Designing an antibody Fv against IscA

Our target is the Fe-S cluster assembly iron-binding protein IscA from Catenuloplanes: MFMVTGNAAEVIRRLAERERAPSGAGLRIAADPRAGELTVGLSPRPSQGDTVLQAGGAYLFLCPVALQALDDKALDATMTEDGDVDFVMADQPR

We start from this Fv, numbered sequentially along each chain: VH: QITLKESGPTLVKPTQTLTLTCTVSGFPLSWAIINWIRQPPGKALEWLGVIGVLDGTRYNAAFMSRLTITKDNSKNQVVLTMNNMDPVDTATYYCARMRNFSNRKRFDYWGQGTLVTVSS VL: DIQMTQSPSSLSASVGDRVTITCKASQDISDYLAWYQQKPGKAPKLLIYDASSLRTGVPDRFSGSGYGTDFTFTISSLQPEDIATYFCQQAYGLPLTFGQGTKLEIK

This is the structural model for those sequences.
């Protein structure tokens, strides 16, 4: 099952605060079906068909394709000193 | 430490197919967006194409009939194949990691590059 | 395709001088612009992204500004190690395109 680290949850919360996102906003991970790529961005709400995850006070919204592609992964993150965000996908702990 | 390194032949004859390998370390390739970019001697950089997380590819239209980009996440390798090489394709070839958060497409880590000369 | 026009093509300046390079996009690209430094025989190095955001570890004598189509890159006090070619890149759409570059030399 897809997991979210404490670092990633903290980064999502800080990002939502910085962008003044509405209550209930979260990180959306979606597939571009034409390009077969995953995209990552802040969204004020889930889209229809999304799976909603809640971890550490942060919301994540995964489209069905993303949910399946990421099933065995963990989302981690750091924020650089200049405020840029670095999301990474890692294998889950055994 | 994040690294990318290009490897492959440095001399190719006209009409031959070029195969270059980008080997990455310090980050999981399965979540990475890797581009190929070239620089002809004394000229501007040219974007060739990109391979994304779900193996989706986009190619520069000028090269798209001759390009294939593939990857093997278990080997940390991204492979560029470019058919029908011509002397005008002589350039230094780079692989680079792209940031694509919030539609901001920039290259934060580059390989050192490999010069490919196309000549008889 | 989005054309990036950079000027000047070359520039000669003394240590301590203020250096200014401009980049113009053929269409509005908002602030989706990056600046790179490339030393001879080396890969490009990202200095500035989002037109004005300085990458961590880059000296603060480097700066960028602009929005829309007209962008400026500045070195406030030129140092000997700043000899390089500098170029812009639009980060707005595919194909990604680059300025021709400005070769910076010390007098």
């Amino acid at each position: 099952m897809f997991m979210v680290t404490g670092n990633a949850a903290e980064v999502i919360r800080r990002l939502a605060e910085r962008e003044r996102a509405p209550s209930g906003a979260g990180l959306r991970i979606a597939a571009d079906p034409r390009a077969g790529e995953l995209t990552v961005g802040l969204s004020p709400r889930p889209s229809q068909g999304d799976t909603v995850l809640q971890a550490g006070g942060a919301y994540l919204f995964l489209c069905p394709v993303a949910l399946q592609a990421l099933d065995d992964k963990a989302l981690d993150a750091t924020m650089t000193e200049d405020g840029d965000v670095d999301f990474v996908m890692a294998d889950q702990p055994r | 430490q994040i690294t990318l390194k290009e490897s492959g032949p440095t001399l190719v004859k006209p009409t031959q197919t070029l195969t270059l390998t980008c080997t990455v370390s310090g980050f999981p390739l399965s979540w990475a967006i890797i581009n190929w970019i070239r620089q002809p001697p004394g000229k501007a950089l040219e974007w060739l194409g990109v391979i994304g997380v779900l193996d989706g590819t986009r190619y520069n239209a000028a090269f798209m009939s001759r390009l294939t980009i593939t990857k093997d996440n278990s080997k940390n390798q991204v492979v560029l194949t470019m058919n029908n090489m011509d002397p005008v394709d002589t350039a230094t070839y780079y692989c680079a990691r792209m940031r694509n958060f919030s539609n901001r497409k920039r290259f934060d880590y580059w390989g050192q590059g490999t010069l490919v000369t196309v000549s008889s | 395709d989005i054309q990036m026009t950079q000027s000047p093509s070359s520039l000669s300046a003394s240590v301590g001088d203020r250096v200014t390079i401009t980049c113009k996009a053929s269409q509005d690209i908002s602030d989706y612009l990056a600046w790179y430094q490339q030393k001879p025989g080396k890969a490009p190095k990202l200095l500035i992204y989002d037109a004005s955001s300085l990458r961590t570890g880059v000296p603060d004598r480097f700066s960028g500004s602009g929005y829309g189509t007209d962008f400026t890159f500045t070195i406030s006090s030129l140092q000997p190690e700043d000899i390089a070619t500098y170029f812009c890149q639009q980060a707005y759409g595919l194909p990604l395109t680059f300025g021709q570059g400005t070769k910076l030399e010390i007098k």

Every structure and binding outcome here is a prediction from a modeled complex, and nothing has been measured.

We begin with H:R106N, writing H: and L: for the binder's heavy and light chains and leaving target residues unprefixed. This substitution is expected to lower affinity. It removes a positive charge from CDR-H3, but neither version docks convincingly, so contacts cannot explain the result. The starting design remains the reference, the best so far, on which the next step builds.

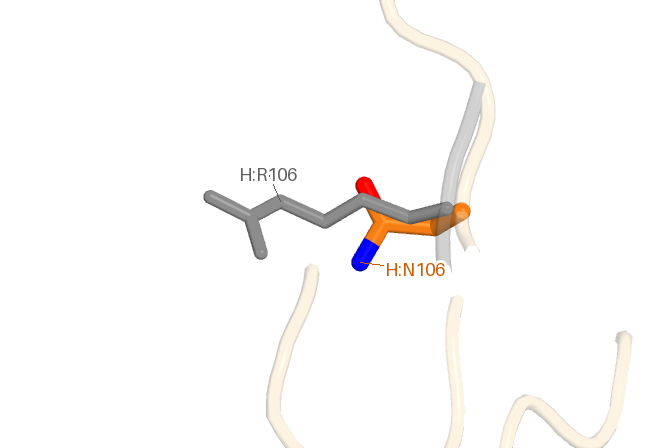
H:R106N, with the old binder overlaid on the new pose, the old side chain gray and the new one orange; target residues, blue in other close-ups, are too distant to draw. In every panel, a dashed line is a polar contact in that particular model; some don't hold up in repeat predictions, and the text doesn't count them.

After H:R99N+L:R55Q, predicted binding is weaker. Arginines in CDR-H3 and CDR-L2 become neutral amides. The binder's placement is still too uncertain to tell us why this hurts, and we keep neither.

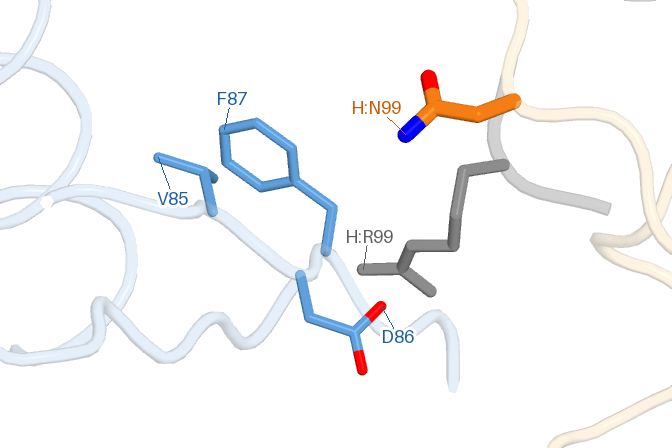
H:R99N beside target V85, D86 and F87.

Given H:P28I, the model expects diminished binding. A rigid proline in CDR-H1 gives way to a branched hydrophobic residue. There is no dependable interface to interpret, and the proline stays.

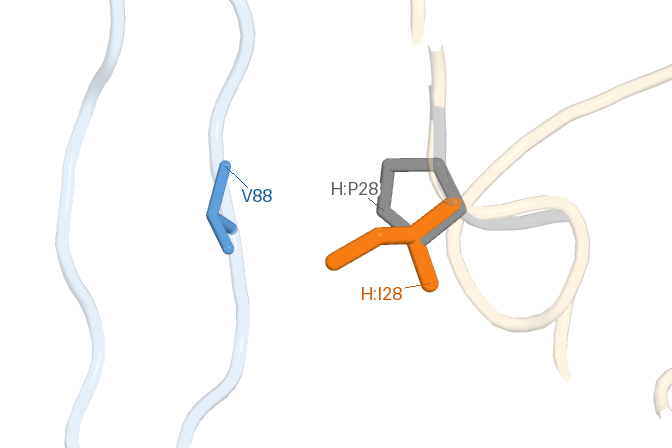
H:P28I near target V88, with the old binder overlaid on the new pose.

We next evaluate H:V53L+L:R55H, and this binder is predicted to bind more weakly than the reference. The pair lengthens a hydrophobic side chain in CDR-H2 and removes most of a positive charge from CDR-L2. Docking remains unresolved, and we set both aside.

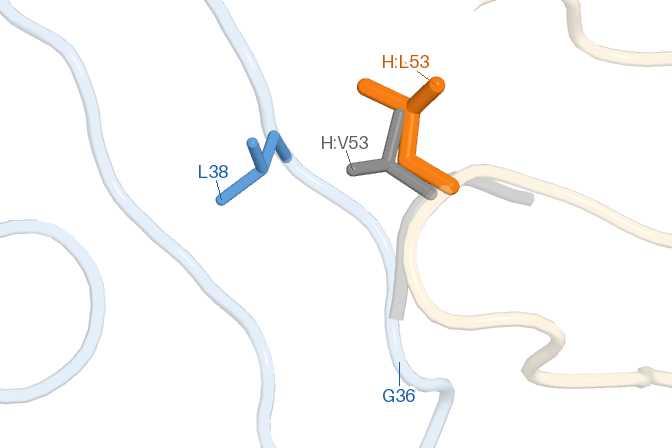
H:V53L beside target G36 and L38.

Relative to the reference, H:L54W+L:T56Y makes the modeled interaction weaker. These large aromatic rings in CDR-H2 and CDR-L2 bring no settled binding mode, so the cause is unclear and we stay with the starting design.

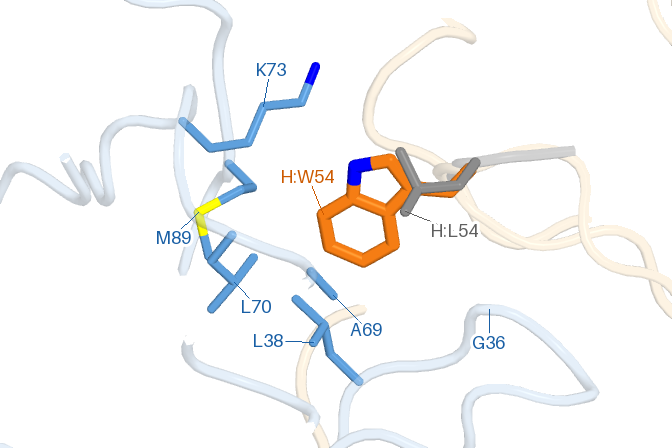
H:L54W among target G36, L38, A69, L70, K73 and M89, with the old binder overlaid on the new pose.

H:R99Y is expected to raise affinity, and it gives us a complex reliable enough to read. The arginine had no trustworthy placement, whereas the tyrosine rests against target D84, a strand residue. You might expect arginine to suit an aspartate better, but a flat, less flexible ring may seat CDR-H3 more securely along the strand. This becomes the reference.

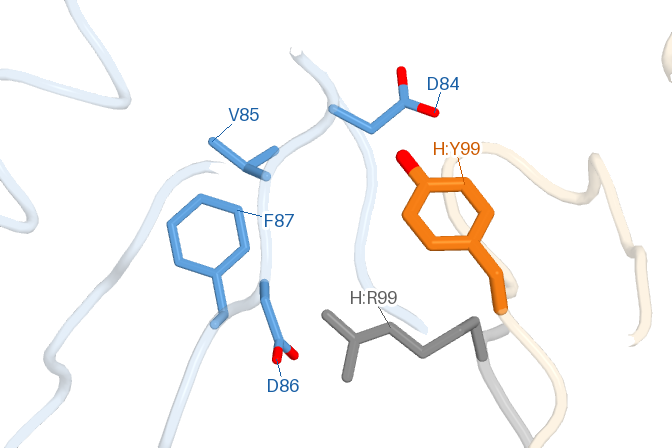
H:R99Y alongside target D84, V85, D86 and F87.

Predicted binding after H:G52M+L:A91L is stronger. H:G52 had no lasting contact, while methionine reaches target E37, plausibly covering the nonpolar stem of that glutamate. Nearby, H:L54 also settles against E37, and L:T56 loses its contact with E81. Light-chain position 91 has no consistent target partner in either form. The contacts point toward the methionine, but this step cannot separate the two substitutions, and we carry both forward.

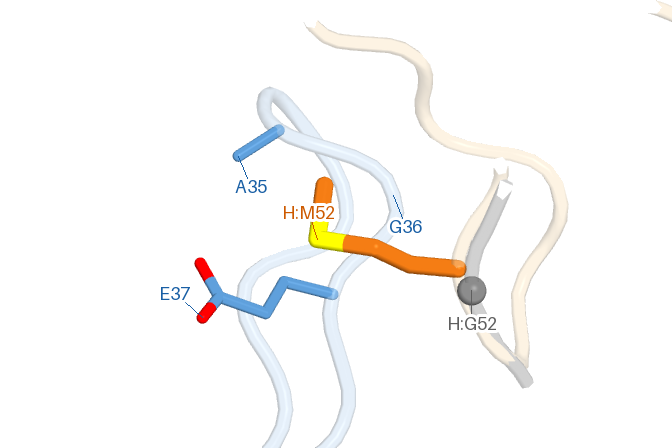
H:G52M beside target A35, G36 and E37.

Given H:D108N, the model expects improved binding. This CDR-H3 aspartate made no persistent contact, whereas asparagine hydrogen-bonds to target D84. H:R97 also gains a salt bridge with D86. The likely lesson is electrostatic: near an acidic surface, an amide removes repulsion and supplies a hydrogen-bond donor at almost the same size. We keep it.

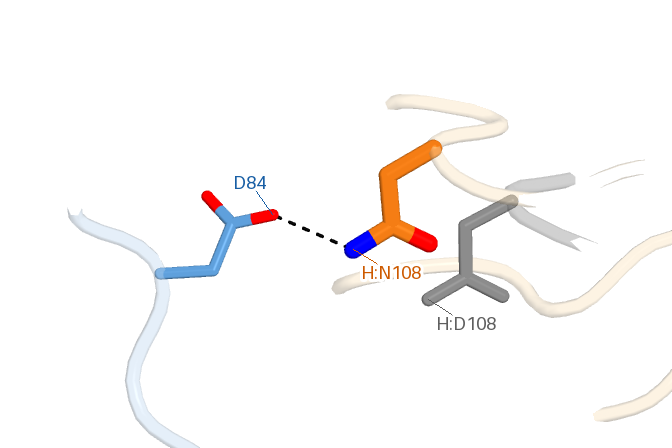
H:D108N next to target D84.

Now we evaluate H:P28N+H:R106K, which is predicted to bind about as strongly as the reference. In CDR-H1, a glancing contact with target V88 becomes an equally slight one with M89. Lysine preserves the arginine's salt bridge to D84, suggesting that either positive side chain can serve, although the two changes could be offsetting each other. The reference stands.

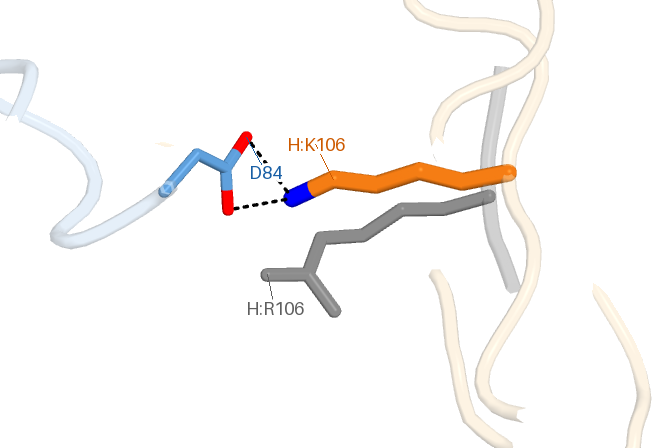
H:R106K next to target D84.

Compared with the reference, H:Y99R+H:F101M makes the predicted interaction far weaker. H:Y99 lay against target D84 and V85, and arginine exchanges that packing for a salt bridge to D84. H:F101 nestled among L15, L27, V40, G41, L42 and F87, whereas methionine reaches only V40 and F87. H:S102 also shifts a hydrogen bond from the backbone of L42 to that of V40. A salt bridge seems poor compensation for lost aromatic packing, though we cannot apportion the damage between the substitutions. Both rings stay.

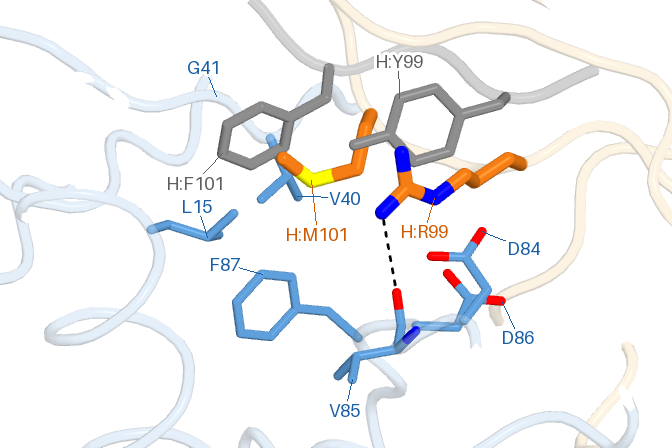
H:Y99R+H:F101M with target L15, V40, G41 and D84 through F87.

H:N108F is expected to lower affinity. Phenylalanine leans on target D84 but cannot make the asparagine's hydrogen bond, and H:Y99 loses its own packing there. Taken with the earlier aspartate, this suggests that the position prefers a compact, neutral donor to an acid or a bulky ring. We retain asparagine.

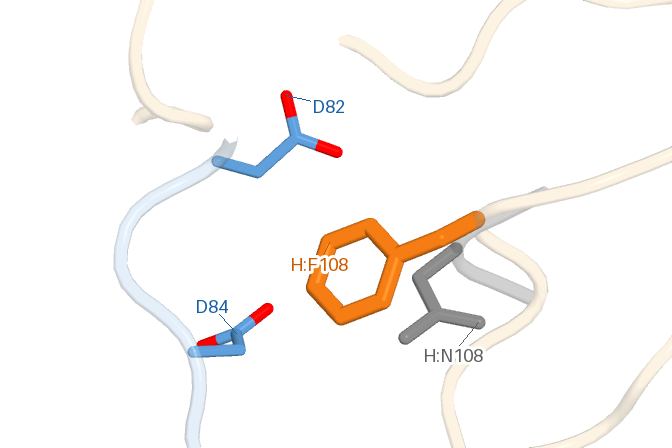
H:N108F near target D82 and D84.

After H:L54T, computed binding is far weaker. Leucine covered target G36, E37 and L38, with a hydrogen bond between its backbone and that of G36. Threonine still bonds to the G36 backbone but packs only against L38, and H:G56 loses its backbone bond to G36. The longer nonpolar side chain probably helps hold CDR-H2 against this strand, so leucine stays.

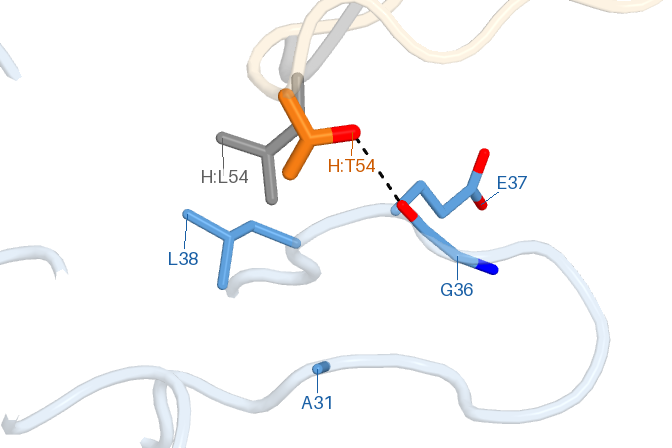
H:L54T with target A31, G36, E37 and L38.

With H:W31S+L:Y92D, the model expects improved binding. In CDR-H1, tryptophan lay across target L38, V40, F87 and M89. Serine gives up that packing and hydrogen-bonds to the backbone of M89. Perhaps a small polar residue fits this strand more comfortably. However, the CDR-L3 substitution could contribute indirectly, even though neither L:Y92 nor L:D92 holds a stable contact. Both substitutions enter the reference.

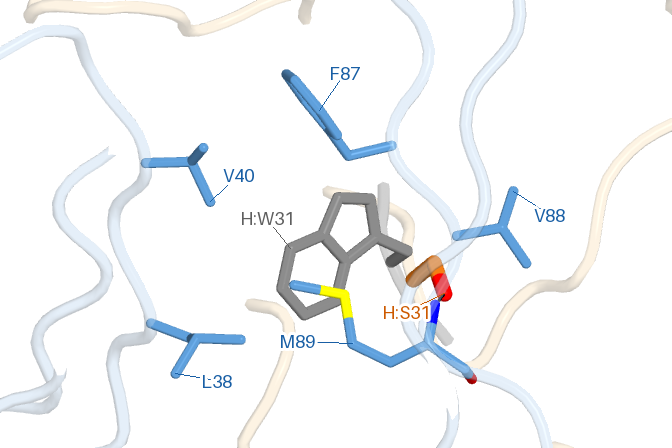
H:W31S with target L38, V40, F87, V88 and M89.

We evaluate H:R106F, and this binder is predicted to bind more weakly than the reference. The arginine's salt bridge to target D84 gives way to a ring that only grazes it. L:R55 picks up a salt bridge to D84, apparently without making up the loss. A preference for positive charge here would also fit the asparagine and lysine steps. We keep arginine.

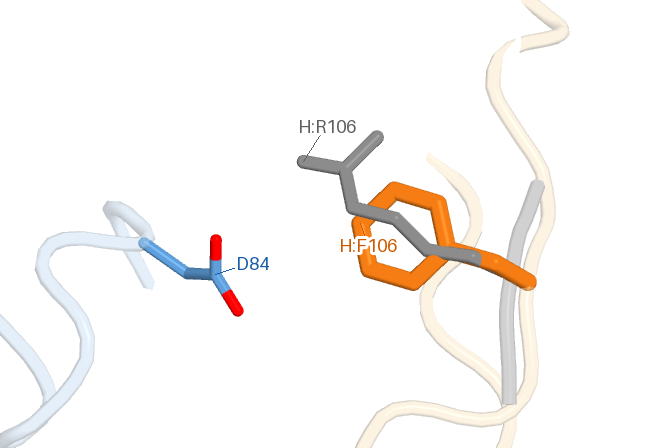
H:R106F next to target D84.

Relative to the reference, H:Y99W leaves the predicted interaction about the same. Like tyrosine, tryptophan lies against target D84 and hydrogen-bonds to the backbone of V85. Packing against V85 is lost, while H:Y109 gains a hydrogen bond to D82. Either aromatic donor appears acceptable, and with no clear gain we retain tyrosine.

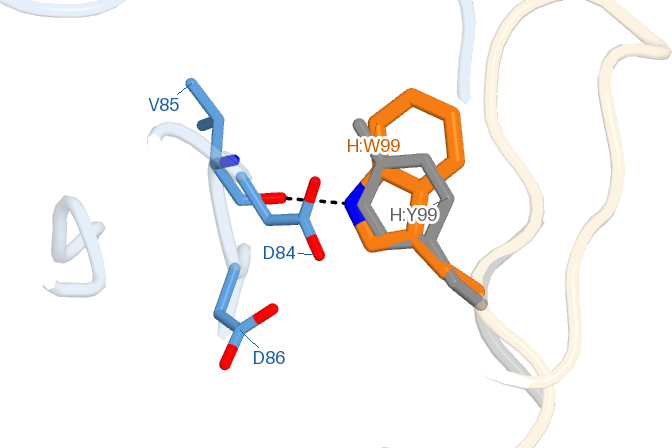
H:Y99W alongside target D84, V85 and D86.

Given H:G56A, the model expects diminished binding. Alanine touches target G36 but loses the glycine's backbone hydrogen bond to it. The effect spreads through CDR-H2: H:L54 loses both its bond and its packing with G36, and H:V53 comes away from L38. Glycine probably permits a loop shape or close approach that even a methyl group disturbs, and we leave it in place.

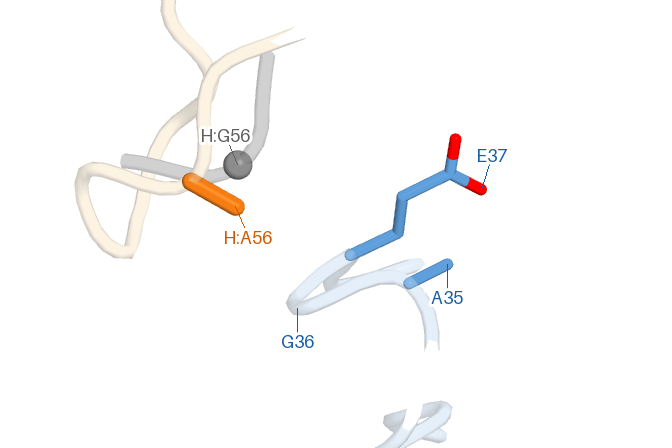
H:G56A beside target A35, G36 and E37.

The best design overall therefore carries H:W31S+H:G52M+H:R99Y+H:D108N+L:A91L+L:Y92D. It has a confidently modeled interface and is predicted to bind far better than the start: VH: QITLKESGPTLVKPTQTLTLTCTVSGFPLSSAIINWIRQPPGKALEWLGVIMVLDGTRYNAAFMSRLTITKDNSKNQVVLTMNNMDPVDTATYYCARMYNFSNRKRFNYWGQGTLVTVSS VL: DIQMTQSPSSLSASVGDRVTITCKASQDISDYLAWYQQKPGKAPKLLIYDASSLRTGVPDRFSGSGYGTDFTFTISSLQPEDIATYFCQQLDGLPLTFGQGTKLEIK

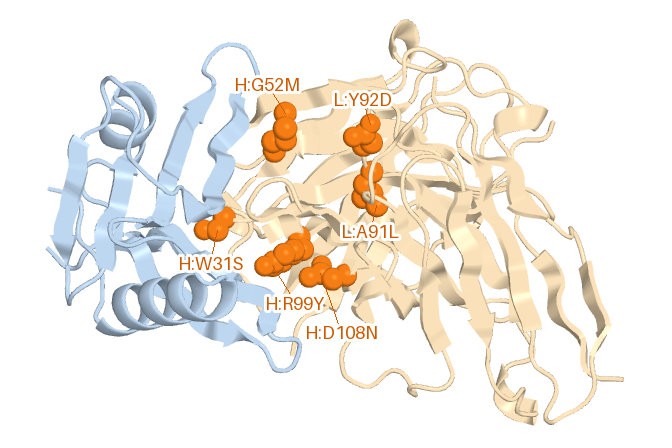
The whole final complex, with the target pale blue, the binder pale orange and side chains that differ from the start as orange spheres.

So what does this target want? In CDR-H3, the predictions favor aromatic packing: H:F101 in the hydrophobic patch around target L15, L27, V40, L42 and F87, and tyrosine or tryptophan at heavy-chain position 99, against D84 and bonded to the V85 backbone. Toward the target's acids, they favor positive charge, with H:R106, or possibly lysine, facing D84. H:R97 and L:R55 add modeled salt bridges to D86 and D82. Neutral H:N108 is preferred nearby, although its hydrogen bond is not among the final design's contacts.

The predictions also favor a close fit to the target's backbone. In CDR-H2, that means nonpolar H:M52, H:V53 and H:L54 along G36 to L38, with H:L54 and H:G56 bonding to G36. Small polar side chains serve elsewhere, with H:S31 at M89 and H:S102 at V40 and L42, though H:S31 and H:M52 were each tested only alongside a light-chain substitution. The predictions argue against removing the rings of H:Y99 and H:F101 together, neutralizing H:R106, replacing H:N108 with an acid or a bulky ring, making H:L54 shorter and polar, or giving H:G56 a side chain.